# Residue replacements in a nanobody designed against an ANTAR domain-containing protein

The target was an ANTAR domain-containing protein from Acidobacteriota.

Target sequence: MEEALKPRPTQEEIDEESRRMRQLRISVELALGVIAQGQLNYEQAVELLQATRRCALELFPGKERAFDLIIQPRFRRLMNEIYRVQ

Starting nanobody, numbered sequentially rather than by an antibody scheme: QVQLQESGGGLVQAGGSLRLSCAKSGRGSIIVAMGWFRQAPGKEREFVAAISERGGRTNYADSVKGRFTILRDKGMNTAYLQMNSLEPEDTAVYYCAASLVFSSAESQYRFWGQGTQVTVSS

All structures and binding effects described here were computed, and none was measured.

## 1. Mutant V32Y

The first replacement was V32Y, in CDR1 of the binder, where valine lay against target E47 and L48. Predicted binding worsened sharply, and the starting design remained the current lead. The mutant could not be placed reliably on the target. A tyrosine ring may have been too large for the space that valine filled.

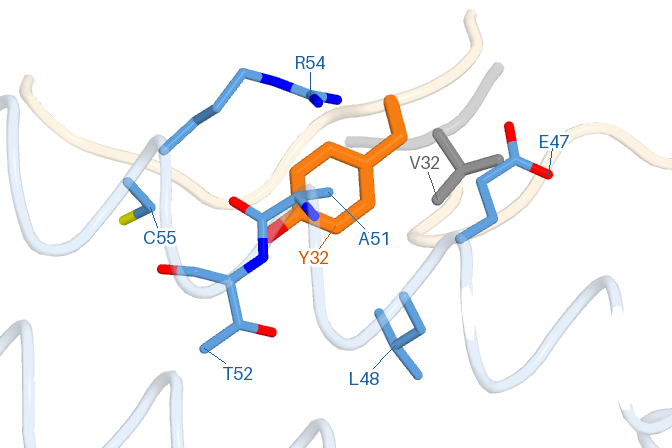
V32Y near target E47, L48 and A51, with the old side chain in gray, the new one in orange and target residues in blue. Throughout, dashed lines are the polar contacts of just the one model drawn; the description keeps to bonds found in a majority of the models.

## 2. Mutant S29L/L100T

Binder S29 in CDR1 only grazed target Q23 and C55, whereas L100 in CDR3 rested against target L30 and L48. After S29L/L100T, the binder was expected to bind far more loosely, and both replacements were dropped. No dependable binding arrangement emerged. The shorter, more polar threonine may have covered the two target leucines poorly, although added bulk at position 29 could also have been responsible.

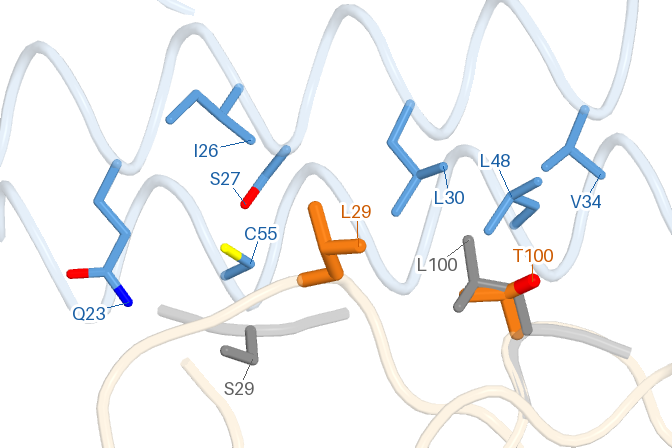
S29L/L100T laid onto the earlier design's pose, near target Q23, S27, L30 and L48.

## 3. Mutant R110V

Binder R110 in CDR3 lay against target L30. With R110V in place, predicted binding was weaker than for the current lead, so arginine was retained. Valine made no persistent contact with the target. The long aliphatic stem of arginine can cover a hydrophobic side chain, and valine was probably too short to reach it.

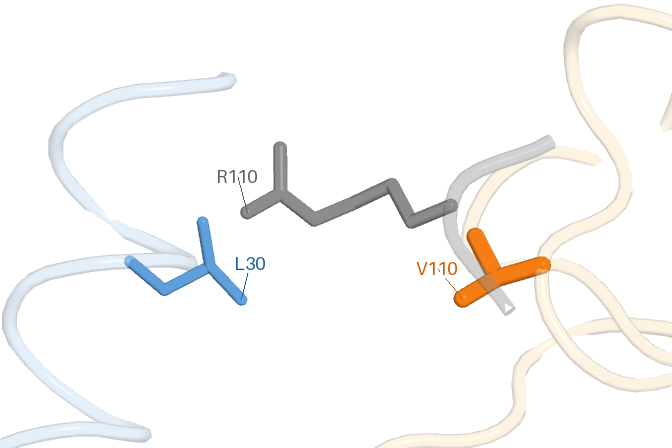
R110V beside target L30.

## 4. Mutant R27F

Binder R27 in CDR1 touched target L59, hydrogen-bonded through its backbone to Q23 and bonded to the backbone of E58, while sitting near the like charge of R20. Against the current lead, R27F was predicted to give a poorer binder and was not kept.

Phenylalanine retained only a contact with target Q23. Binder S29, I30 and V101 gained contacts with target C55, L30 and Q44, respectively, and I30 lost target A51. This shift suggested that the ring fitted awkwardly, with the lost hydrogen bonds and L59 contact outweighing any relief of charge repulsion.

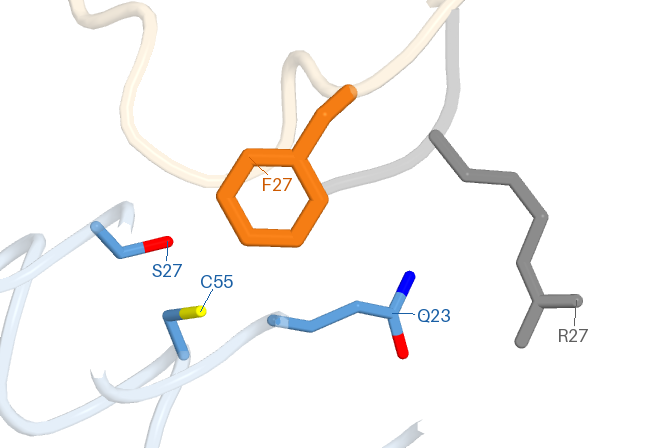
R27F near target Q23, S27 and C55, with the old binder laid onto the new pose.

## 5. Mutant R27I/V101F

Binder R27 contacted target Q23, E58 and L59 close to R20, and V101 in CDR3 touched L40 in a target loop. Introduced into the current lead, R27I/V101F produced a predicted gain in binding, and this mutant became the lead.

I27 settled against target E58 and L59, F101 contacted target V34, and binder K24 formed a salt bridge with target E58. Isoleucine plausibly removed the repulsion from R20 while preserving coverage of L59, but the contributions of the two replacements could not be separated.

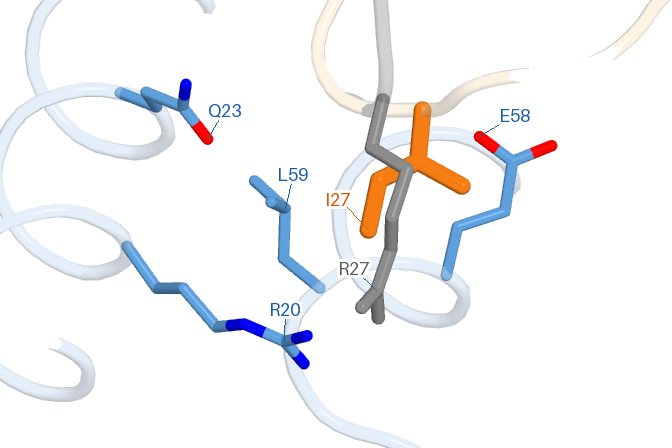
R27I among target R20, Q23, E58 and L59.

## 6. Mutant G28P

Binder G28 in CDR1 made only marginal contact with target Q23, S27, C55, E58 and L59. The binder carrying G28P was predicted to underperform the current lead by a wide margin and was set aside. Its position on the target was uncertain. Proline restricts the backbone and lacks an amide hydrogen, which the loop may not have accommodated in this particular sequence background.

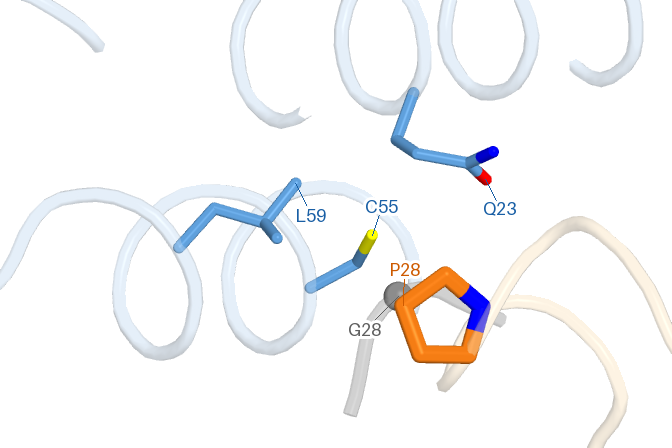
G28P near target Q23, C55 and L59.

## 7. Mutant I27R/I30V

In CDR1, binder I27 lay against target E58 and L59, and I30 against target S27, A51, T52 and C55. For I27R/I30V, predicted binding worsened greatly, and the current lead was unchanged.

The restored arginine formed a salt bridge with target E16 and touched L59, but also pressed against positively charged R20. V30 kept the isoleucine's partners and added target L48. Renewed repulsion, a looser fit of the smaller valine, or both may have caused the loss.

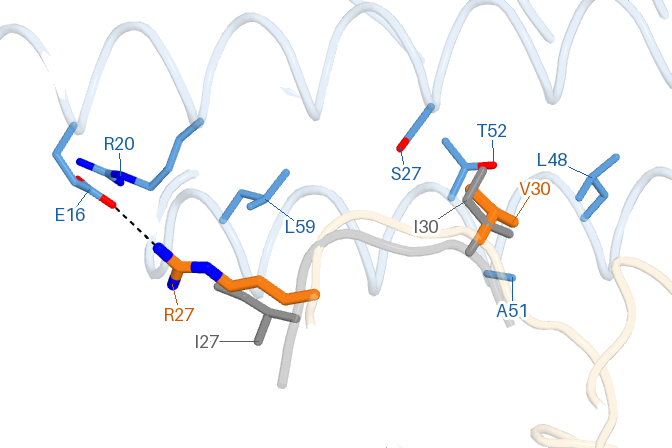
I27R/I30V near target E16, R20, S27, A51, T52 and L59.

## 8. Mutant R54G

Binder R54 in CDR2 rested against target E47. After R54G, the binder was expected to bind more tightly, and the replacement joined R27I/V101F in the current lead.

Glycine had no lasting target contact, so the benefit probably came from removing the arginine. In the starting design, that side chain had been close to the target's own R54, suggesting that a positive charge was unfavorable here.

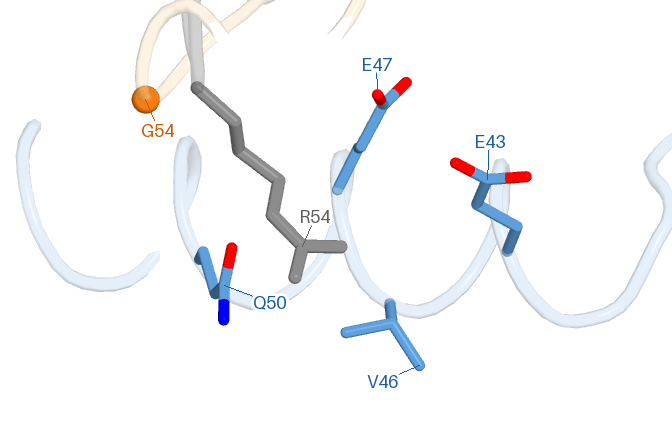
R54G near target E43, V46, E47 and Q50.

## 9. Mutant I30V/I31M/V32L

Three consecutive CDR1 residues were replaced: I30 contacted target S27, A51, T52 and C55, I31 brushed target A51, and V32 touched target L48. With I30V/I31M/V32L in place, predicted binding was far weaker than for the current lead, and none of the three was kept.

The complex could not be modelled with confidence. All three side chains remained hydrophobic, so altered shape was a likelier cause than polarity, though no single replacement could be blamed.

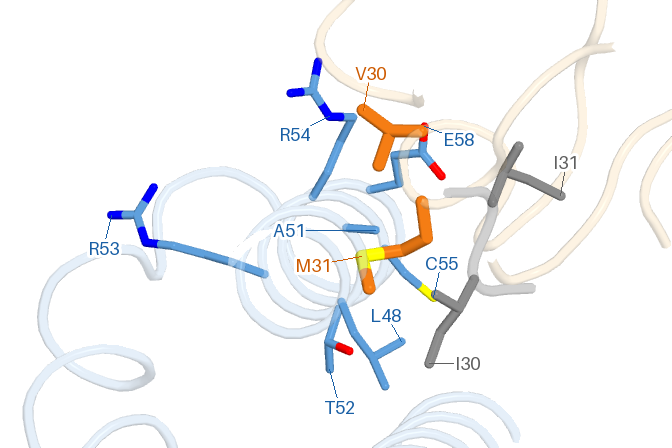
I30V and I31M laid onto the earlier design's pose, near target L48, A51, T52, R54 and C55.

## 10. Mutant I30V

Binder I30, which contacted target S27, A51, T52 and C55, was next replaced alone. Against the current lead, I30V was predicted to give a poorer binder and was not adopted. Valine touched the same target residues, so the contacts did not explain the result. With one methylene group fewer, it may have filled the site less completely in this background.

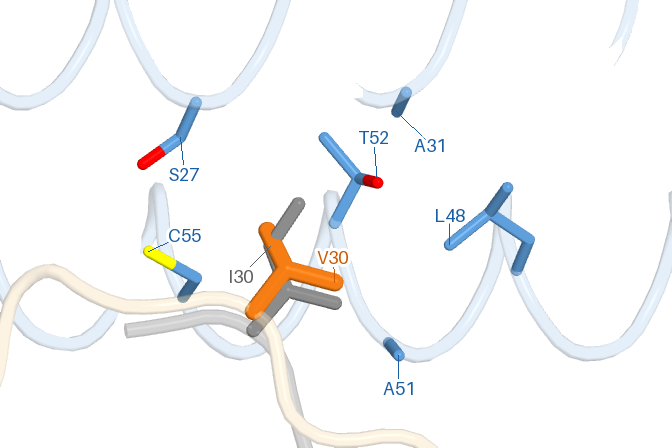
I30V among target S27, A31, L48, A51, T52 and C55.

## 11. Mutant G28P/I30V/F101V

In the current lead, binder G28 formed a backbone hydrogen bond to target Q23, I30 contacted target S27, A51, T52 and C55, and F101 only grazed target V34. Introduced together, G28P/I30V/F101V produced a predicted gain in binding, and all three were carried forward.

P28 preserved the hydrogen bond and added contacts with target E58 and L59. V30 kept the same partners, and V101 returned to target L40. Binder I27, V32 and R110 gained contacts with target Q23, E47 and L30, respectively, while target E58 lost both its salt bridge with binder K24 and its contact with I27.

G28P and I30V had each lowered predicted binding when made alone in earlier leads. Their effects therefore appeared to depend on the surrounding sequence, perhaps because the loops settled differently in this combination.

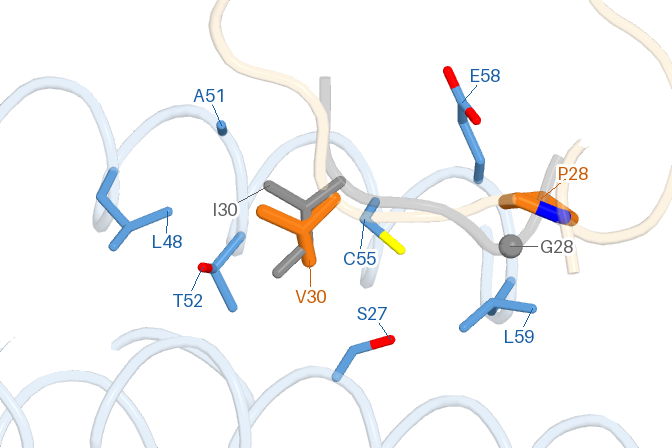
G28P and I30V near target S27, A51, T52, C55, E58 and L59.

## 12. Mutant I27F/R57H

Binder I27 touched target Q23 and L59, and R57 in CDR2 formed a salt bridge with target E47. The binder carrying I27F/R57H was predicted to underperform the current lead and was discarded.

F27 extended its contacts to target R19 and R20 while keeping Q23 and L59, but H57 only skimmed target E43 and E47. Histidine is shorter than arginine and mostly uncharged at neutral pH, so the lost salt bridge was a plausible cause. Phenylalanine, unfavorable at position 27 before, may also have contributed.

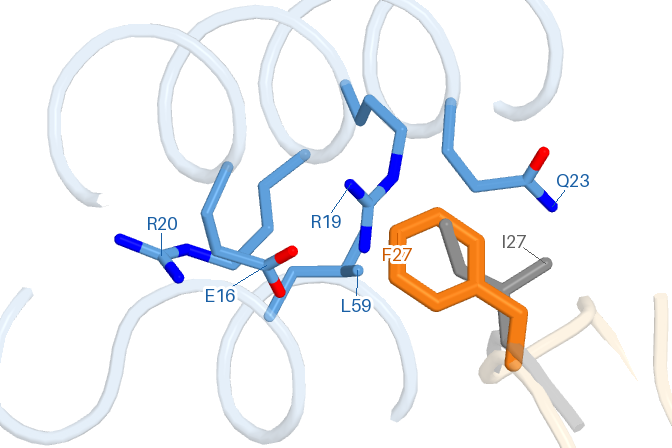
I27F near target E16, R19, R20, Q23 and L59.

## 13. Mutant P28R/V32Q/R110D

Binder P28 contacted target Q23, E58 and L59, V32 lay against target E47 and L48, and R110 covered target L30. For P28R/V32Q/R110D, predicted binding worsened severely, and the current lead stood.

No reliable model of the complex was obtained. The replacements removed the proline's backbone constraint and put polar or charged groups where target leucines had been covered, any of which could have disrupted the interface.

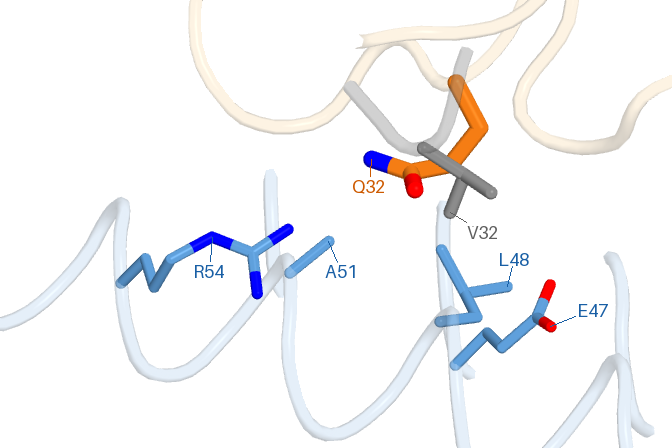
V32Q near target E47, L48, A51 and R54.

## 14. Mutant G54N

Binder G54 made only slight contact with target R54. After G54N, the binder was expected to bind about as before, and glycine was retained. Asparagine formed no consistent contact with the target. This fitted the idea that the position contributed little directly and tolerated a small, neutral residue.

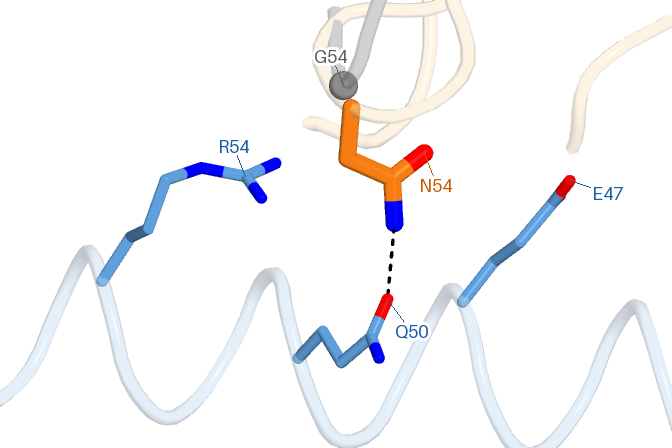
G54N near target E47, Q50 and R54.

## 15. Mutant I27V/V30T/R57Q

Binder I27 touched target Q23 and L59, V30 sat against target S27, A51, T52 and C55, and R57 paired with target E47. With I27V/V30T/R57Q in place, predicted binding was much weaker than for the current lead, and the mutant was dropped.

Its placement on the target was unresolved. Shortening residue 27, adding a hydroxyl at the closely surrounded position 30 and removing the charge at position 57 could each have contributed.

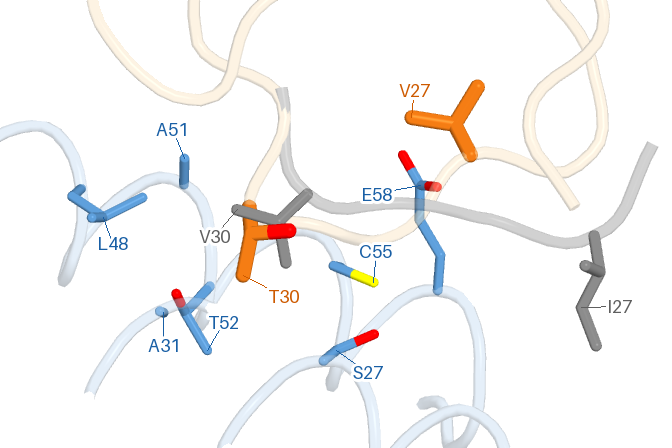
I27V and V30T laid onto the earlier design's pose, near target S27, A51, T52, C55 and E58.

## 16. Mutant G54W/R110V

Binder G54 lay at the edge of contact with target R54, and R110 rested against target L30. Against the current lead, G54W/R110V was predicted to give a poorer binder and was not kept.

W54 spread across target E47, Q50, A51 and R54, and binder S29 gained a hydrogen bond to target Q23, but V110 had no sustained contact. Because R110V alone had been unfavorable in the starting design, uncovering L30 may have explained the loss. The effect of tryptophan itself remained unknown.

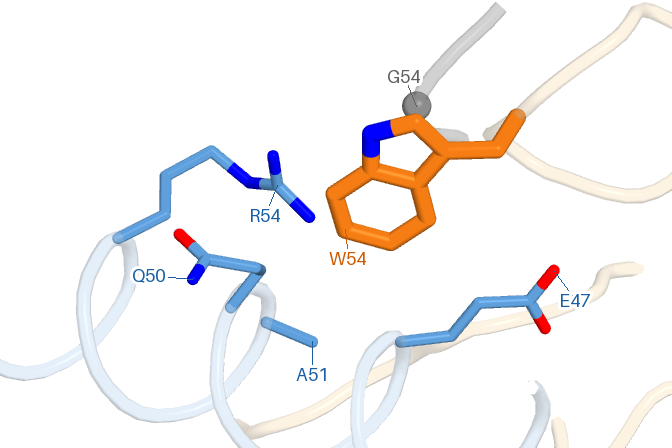
G54W near target E47, Q50, A51 and R54.

## Final design and features favored by the target

The best design was mutant 11, which differed from the start by R27I/G28P/I30V/R54G. It was predicted to bind far better than the starting nanobody, with a confidently modelled interface.

Final sequence: QVQLQESGGGLVQAGGSLRLSCAKSGIPSVIVAMGWFRQAPGKEREFVAAISEGGGRTNYADSVKGRFTILRDKGMNTAYLQMNSLEPEDTAVYYCAASLVFSSAESQYRFWGQGTQVTVSS

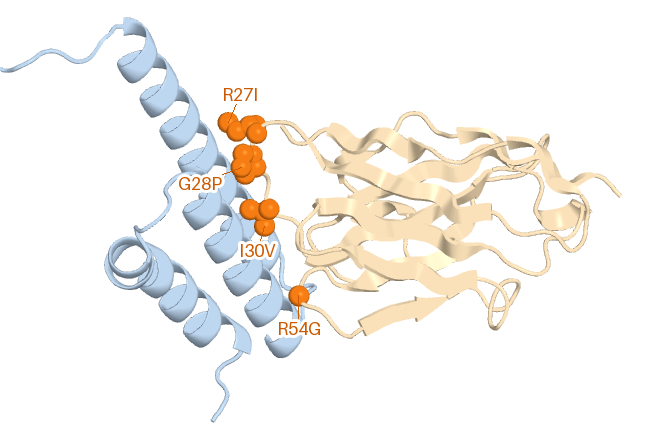
The final complex, with the target in pale blue, the binder in pale orange and side chains that differ from the start as orange spheres.

The predictions favored compact, nonpolar CDR1 side chains against the target's helices: I27 at target Q23 and L59, P28 at E58 and L59, V30 at S27, A51, T52 and C55, and V32 at E47 and L48. The backbones of binder P28 and I31 added hydrogen bonds to target Q23 and R54, respectively. P28 and V30 were favored only when introduced together with the return to V101.

In CDR3, the favored design had hydrophobic L100 against target L30 and L48, V101 against target L40, and R110, long enough to reach target L30. In CDR2, it had a positive charge at position 57 to pair with target E47 and a small, neutral residue at position 54.

The predictions argued against arginine at binder position 54, phenylalanine at 27, tyrosine at 32 and valine at 110. Less directly, mutants with several replacements cautioned against a positive charge near target R20, loss of R57, and polar side chains at binder positions 30, 32 and 100.